# Side-chain substitutions in a minibinder against a DUF302 domain-containing protein

The site on this DUF302 domain-containing protein poses a problem of mixed chemistry. Its helical, strand and loop segments place nonpolar side chains among hydroxyls, amides and charges of both signs, so a binder must cover the former without depriving the latter of hydrogen-bonding partners. All structures and binding outcomes here come from a structure prediction model; none is measured experimentally.

Target sequence: MSEDPLKKLSDLASEAHTRIQQVHQHINPVVGVRRGMRDIGIPADAMTIDCLRTRRRIVLVLHDEDPGVLLYQFSTIDEDIGLDFQRMAMADVNVATLFSWMEDYFSDEAPDSPIH

Starting minibinder, 76 residues: MKLSEMTDEELYEYGFDNATEIISGEIKKDGEEVKAFNLEEDGEKLSIFYSKKYGASIEEGWYTKESFLEYLEKLN

This is the structural model for those sequences.
Amino acid sequence: MSEDPLKKLSDLASEAHTRIQQVHQHINPVVGVRRGMRDIGIPADAMTIDCLRTRRRIVLVLHDEDPGVLLYQFSTIDEDIGLDFQRMAMADVNVATLFSWMEDYFSDEAPDSPIH
Amino acid sequence: MKLSEMTDEELYEYGFDNATEIISGEIKKDGEEVKAFNLEEDGEKLSIFYSKKYGASIEEGWYTKESFLEYLEKLN
């Protein structure tokens, strides 16, 4: 019984969350999964990984008609989801994938400015 | 079958199959990951909380990302 891809993605996100906390305590993302697009006839589930500190969001979409593909986008909590989704194979998605996205996108981007 | 009659494992699986939103966070005190599964049952909003260490519980209403994190902060 192959795993539900949403459950797989959720499990990967959980493991990445544990690892990011061990290395970067200030990166404490909140993962949300939503199925509401199905109410308007879009056969897809969405996951959001939110950093409330930076207000940055990673959007992940699993579309039933495109099995084995992950759609993803780097966005912010304050914006509507855009149309610029990138694609990758779900078989290539692992804990290191999500960990590096969280580390890269949720880091403090304010450079340690030499200016006062 | 009623949610109150389900085992922790059954609630975990039910949550993934039926939640409209799944929220994950950690209890800072011991690093335990907790999931909240926001779902509707017969028009009523419920949350299932699950952790490997503490098992499952059923709460009335839904949690937001912010209220869930605030709840976890109070457990420290």
């Amino acid at each position: 019984m192959s795993e539900d891809p949403l459950k797989k993605l959720s499990d990967l996100a959980s493991e990445a969350h544990t690892r990011i906390q061990q290395v970067h305590q200030h990166i404490n993302p909140v993962v949300g999964v939503r199925r509401g697009m199905r109410d308007i006839g879009i056969p897809a589930d969405a996951m959001t990984i939110d950093c409330l500190r930076t207000r940055r969001r990673i959007v992940l979409v699993l579309h039933d008609e495109d099995p084995g593909v992950l759609l993803y986008q780097f966005s912010t909590i304050d914006e509507d989801i855009g149309l610029d989704f990138q694609r990758m194979a779900m078989a290539d998605v692992n804990v290191a994938t999500l960990f590096s996205w969280m580390e890269d996108y949720f880091s403090d981007e304010a450079p340690d400015s030499p200016i006062h | 079958m009623k949610l109150s009659e389900m085992t922790d494992e059954e609630l975990y699986e039910y949550g993934f199959d039926n939640a409209t939103e799944i929220i994950s966070g950690e209890i800072k005190k011991d690093g335990e990951e907790v999931k909240a599964f926001n779902l509707e049952e017969d028009g009523e909003k419920l949350s299932i909380f699950y952790s490997k260490k503490y098992g499952a519980s059923i709460e009335e209403g839904w949690y937001t990302k912010e209220s869930f994190l605030e709840y976890l902060e109070k457990l420290n």

Each step modifies the parent, meaning the best design so far, and is compared with it. Substituted positions always belong to the binder.

## Step 1: S to R at position 24

S24 lies in the binder's first strand, and its contacts are unknown because the starting design cannot be placed reliably on the target. With arginine, predicted binding is about the same. The placement stays uncertain, and the parent is retained.

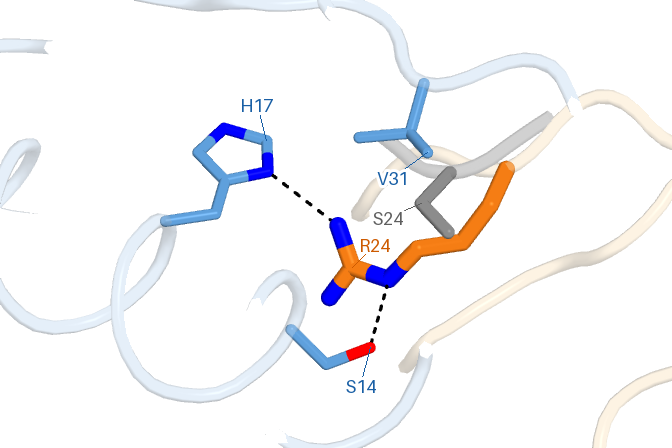
S to R at position 24 near target S14, H17 and V31, with the old side chain gray, the new one orange and target residues blue. In every panel, a dashed line is a polar contact in that particular model; some don't hold up in repeat predictions, and the text doesn't count them.

## Step 2: K to L at position 35

Leucine removes the charge of K35, a second-strand residue with no assignable partner. Predicted binding is weaker. Neither design has a dependable pose, so contacts cannot explain the loss.

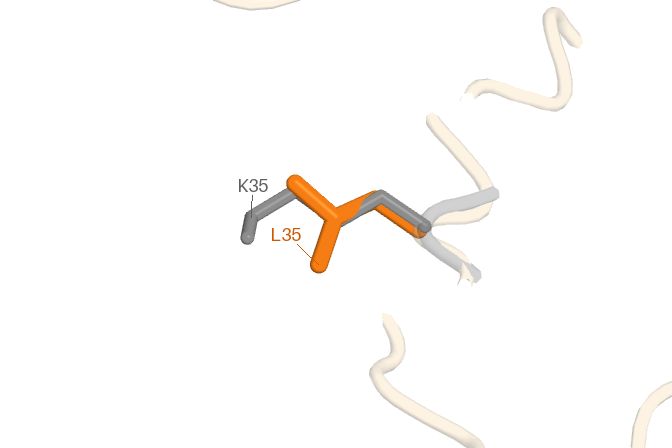
K to L at position 35, with the old binder superposed on the new pose.

## Step 3: I to R at position 22 and E to N at position 26

These first-strand substitutions add a positive charge and remove a negative one where contacts are still undefined. The pair is inferior by the score. The complex remains unresolved, and the two effects cannot be separated.

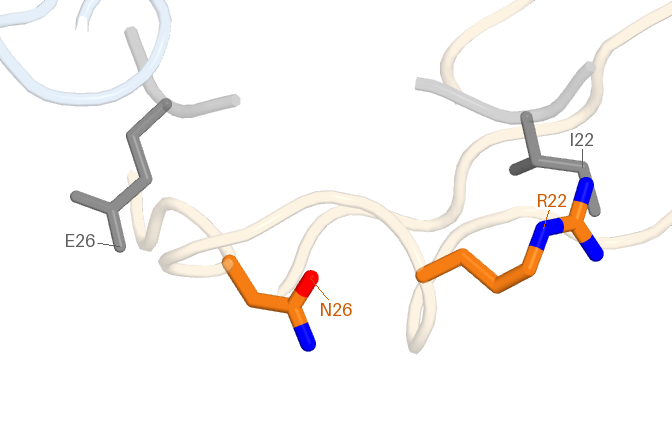
I to R at position 22 and E to N at position 26, with the old binder superposed on the new pose.

## Step 4: E to V at position 66

In the second helix, nonpolar valine replaces E66, whose partners are likewise unknown. Predicted binding is essentially unchanged, no trustworthy pose emerges, and glutamate stays.

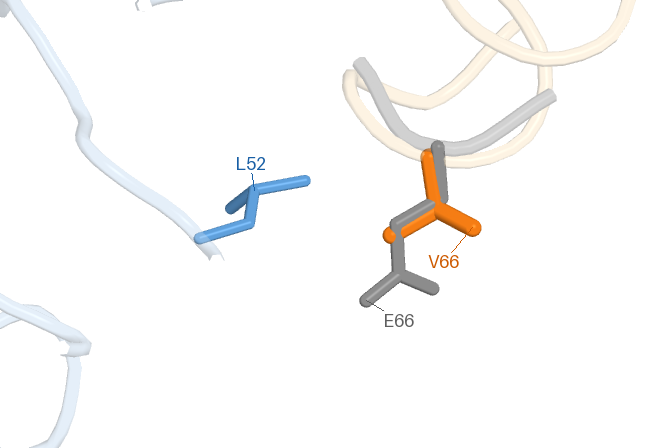
E to V at position 66, with target L52.

## Step 5: E to I at position 21

E21, in the first strand and without established contacts, becomes a branched hydrocarbon. The variant is inferior by the score. Isoleucine generally suits strands, but without a reliable complex the cause remains open.

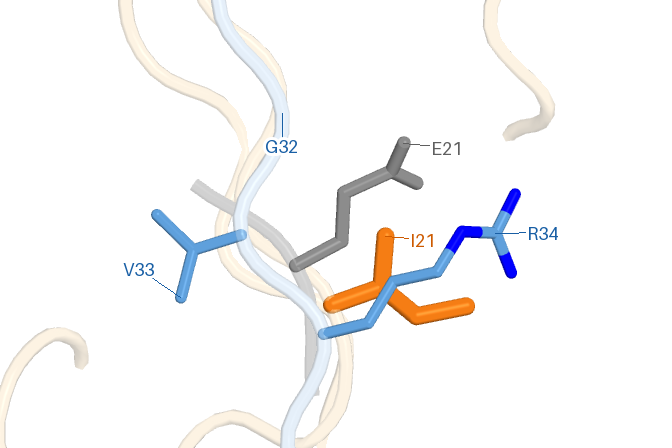
E to I at position 21, with target G32, V33 and R34.

## Step 6: F to W at position 16

Tryptophan enlarges the aromatic side chain of F16, which lies in the first helix and has no defined target contact. Predicted binding is far stronger, and this variant becomes the parent.

The binder now adopts a credible pose, with W16 against target L6, K7 and S10. The broad indole probably covers the leucine and the hydrocarbon stem of the lysine more fully than a phenyl ring can, anchoring the binder to the target helix.

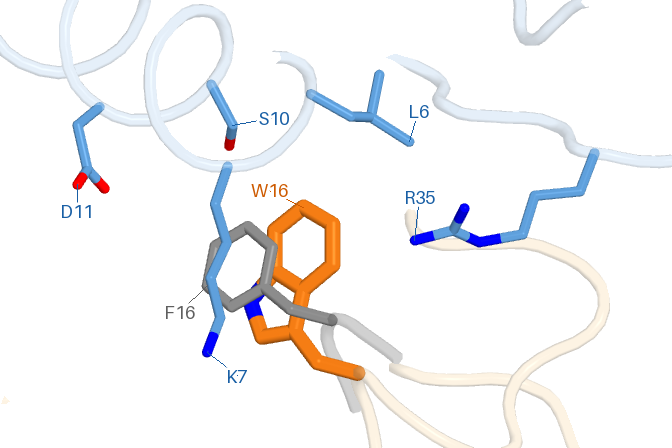
F to W at position 16, with target L6, K7, S10, D11 and R35.

## Step 7: E to S at position 21

In the new parent, E21 lies against target R34 and forms a salt bridge with it. Shortening it to serine leaves predicted binding much as it was, and the parent stands. S21 only grazes target V33 and R34, which suggests that the bridge contributes little, as is common for ion pairs competing with water.

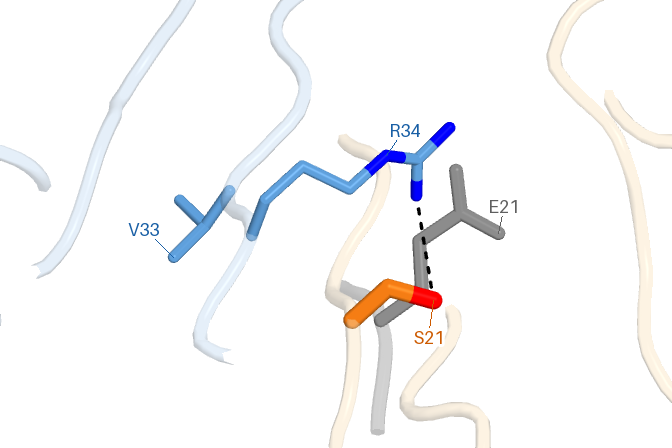
E to S at position 21, with target V33 and R34.

## Step 8: W to M at position 16

Flexible methionine replaces the indole resting on target L6, K7 and S10. The result is weaker predicted binding. M16 holds no consistent contact, and other interactions disappear: the salt bridge from binder E13 to target K7, the packing of binder I22 against target V33, and the hydrogen bond from binder K35 to target S10. A large, rigid ring here appears to steady the wider interface.

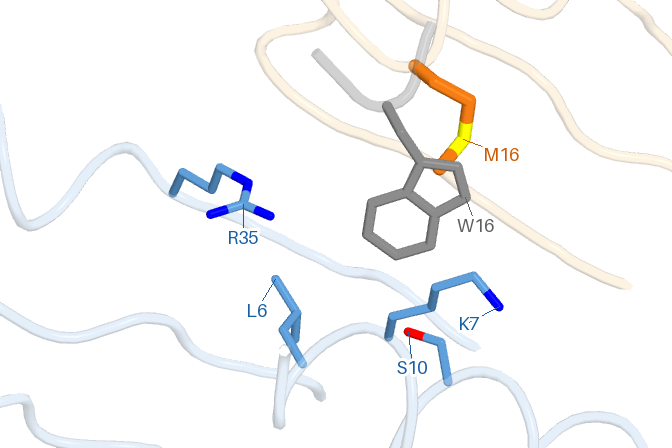
W to M at position 16, with target L6, K7, S10 and R35.

## Step 9: E to D at position 26 and F to W at position 68

E26 leans on target H17 and hydrogen-bonds to target T18, including its backbone, while F68 in the second helix meets target V30. Together the substitutions are inferior by the score.

D26 trades those contacts for a backbone hydrogen bond to target N28, and W68 still meets target V30. Binder K35 gains a hydrogen bond to target S14, but binder E21 loses its packing with target R34, and binder K65 approaches that like-charged arginine. Lost packing and repulsion may both matter, although neither substitution can be singled out.

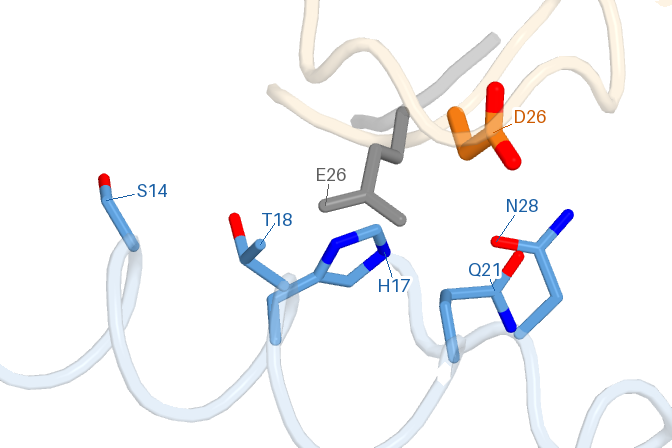
E to D at position 26, with target S14, H17, T18, Q21 and N28.

## Step 10: S to A at position 24

S24 pairs with target V31 through a hydrogen bond between their backbones. Removing its hydroxyl makes no appreciable difference to predicted binding, so serine is kept. A24 preserves the main-chain bond, which probably explains the tolerance. Elsewhere, binder K28 gains contact with target N28, while binder K35 loses its hydrogen bond to target S10.

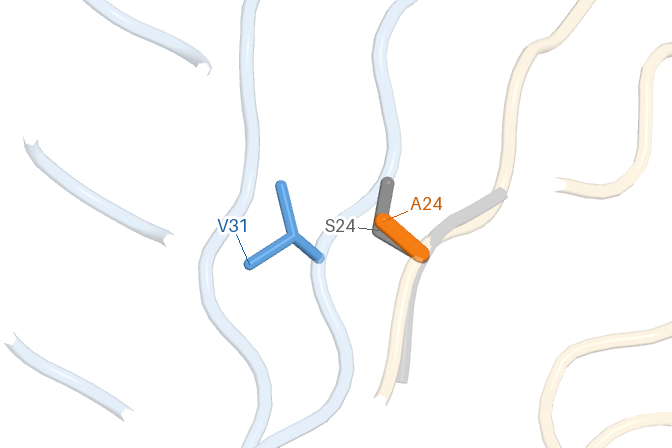
S to A at position 24, with target V31.

## Step 11: K to H at position 65

From the second helix, K65 lies across target V30, hydrogen-bonds to target T48 and forms a salt bridge with target D50, despite the nearby positive charge of target R57. Predicted binding is weaker with histidine. H65 still touches target V30 but otherwise offers only a hydrogen bond to target D50. Shorter and mostly neutral, it probably cannot replace lysine's reach and charge.

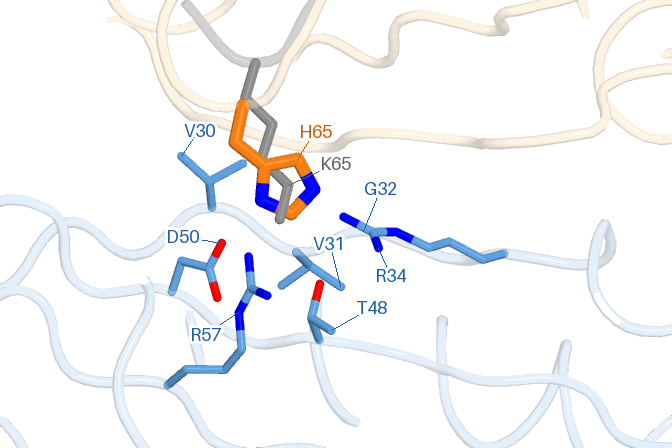
K to H at position 65, with target residues including V30, T48, D50 and R57.

## Step 12: E to K at position 26 and G to K at position 31

E26 engages target H17 and T18, whereas G31 in the second strand has no persistent partner. The double lysine variant is superior by the score and becomes the parent.

K26 lies along target H17 and T18, hydrogen-bonding to the latter and to the backbone of target S14. K31 just brushes target Q21 and Q22. Fuller coverage of the target helix may account for the gain, but the share of each substitution is unknown.

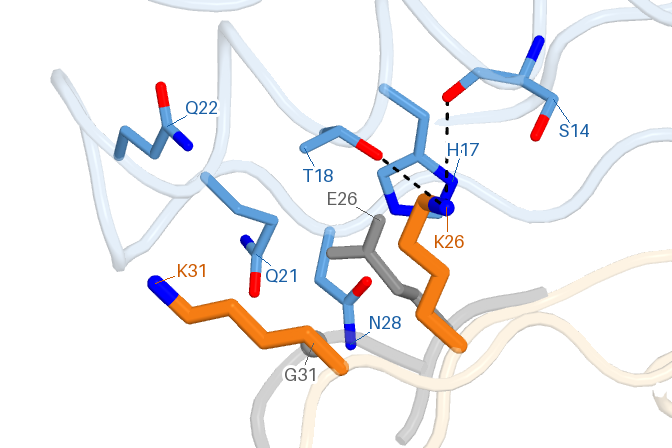
E to K at position 26 and G to K at position 31, with target S14, H17, T18, Q21, Q22 and N28.

## Step 13: E to K at position 33

Lysine reverses the charge of E33, a second-strand residue hydrogen-bonded to target S14. Predicted binding is far weaker. Yet K33 rests against target S14 and hydrogen-bonds to it, its backbone and target T18, so the contacts do not explain the loss. One possibility is excess positive charge alongside binder K26, K31 and K35.

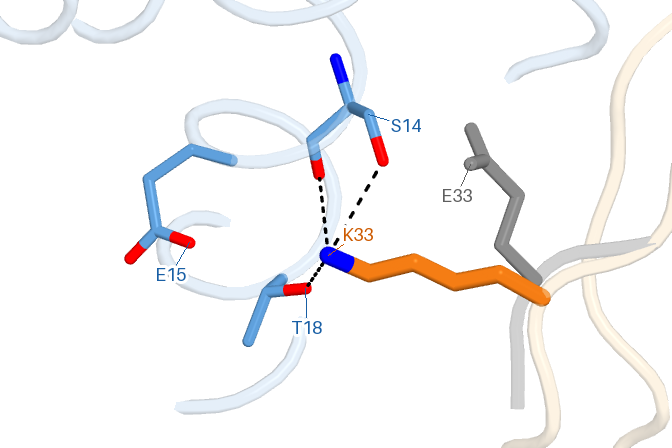
E to K at position 33, with target S14, E15 and T18.

## Step 14: K to M at position 35 and W to E at position 62

K35 hydrogen-bonds to target S10, and the loop residue W62 makes no lasting target contact. The variant is about level with the parent by the score and is not carried forward. M35 merely skims target S10 and E62 remains unengaged, suggesting that the lysine's hydrogen bond is dispensable here, unless the two effects cancel.

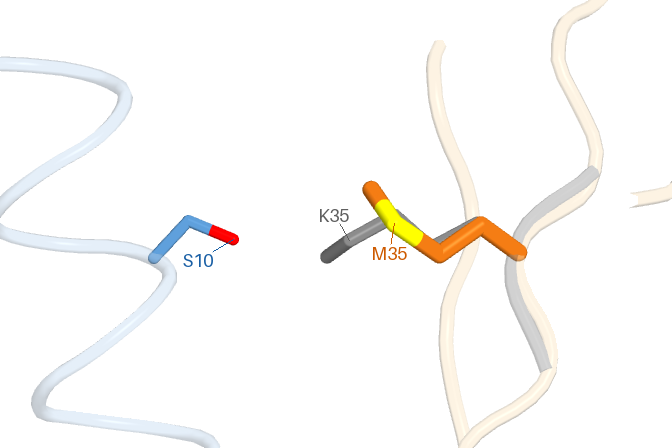
K to M at position 35, with target S10.

## Step 15: T to I at position 20

T20, in the first strand, makes only glancing contact with target V33, R34 and R35. Isoleucine is far inferior by the score, and the binder can no longer be placed with confidence. Such light contacts hardly explain this; the position may lack room for a larger group, or the hydroxyl may support the binder's own conformation.

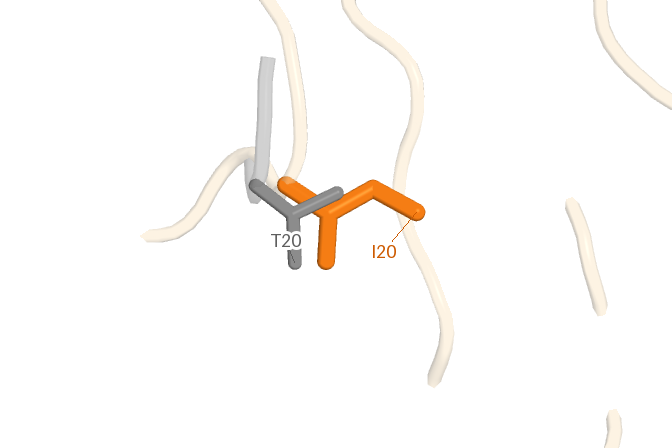
T to I at position 20, with the variant superposed on the parent's pose.

## Step 16: K to V at position 26

Short, branched valine replaces the lysine that contacts target H17 and T18 and the backbone of target S14. Predicted binding is stronger, and the substitution is kept.

V26 nestles against target H17 and Q21, and its backbone hydrogen-bonds to target N28. Binder K31 settles against target Q21, while binder E33 gains packing, and binder K35 a hydrogen bond, with target S14. Because D26 also bonds to target N28 in an inferior variant, compact nonpolar packing and valine's preference for strands are likelier explanations than that bond alone.

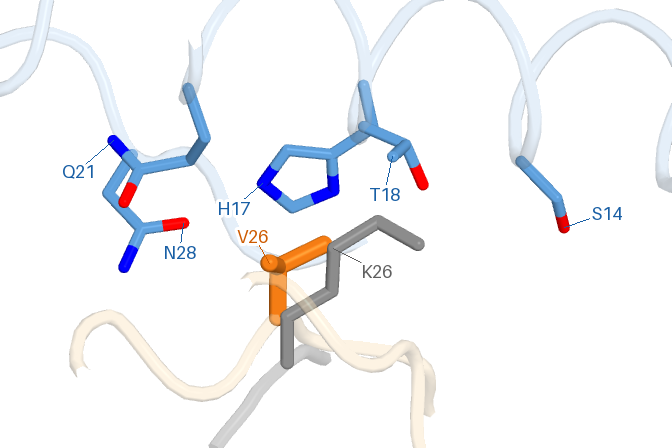
K to V at position 26, with target S14, H17, T18, Q21 and N28.

## The resulting design and what the predictions favor

The best design combines F to W at position 16, E to V at position 26 (by way of lysine) and G to K at position 31. Its predicted binding is far stronger than that of the start, and its interface is modelled with confidence.

Final sequence: MKLSEMTDEELYEYGWDNATEIISGVIKKDKEEVKAFNLEEDGEKLSIFYSKKYGASIEEGWYTKESFLEYLEKLN

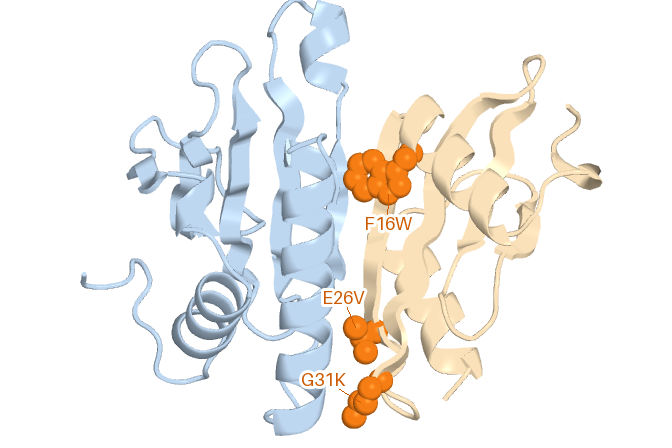
The final complex, with the target pale blue, the binder pale orange and side chains that differ from the start as orange spheres.

Above all, the predictions favor tryptophan at binder position 16, covering target L6, K7 and S10, with binder Y12 and E13 also engaging that lysine. Binder I22 and S24 pair through their backbones with target V33 and V31, respectively, and position 24 accepts alanine as readily as serine. A compact nonpolar residue suits position 26, against target H17 and Q21. Binder K31 also meets that glutamine, although its separate value is untested. Glutamate is preferred to lysine at position 33, facing target S14. Position 65 favors a long cationic side chain reaching target D50, while binder L69 covers target V30 and L52.

The salt bridge at position 21 and the hydrogen bond at position 35 appear less important. The predictions argue against a smaller side chain at position 16, isoleucine in place of threonine at position 20, charge reversal at position 33 and histidine at position 65.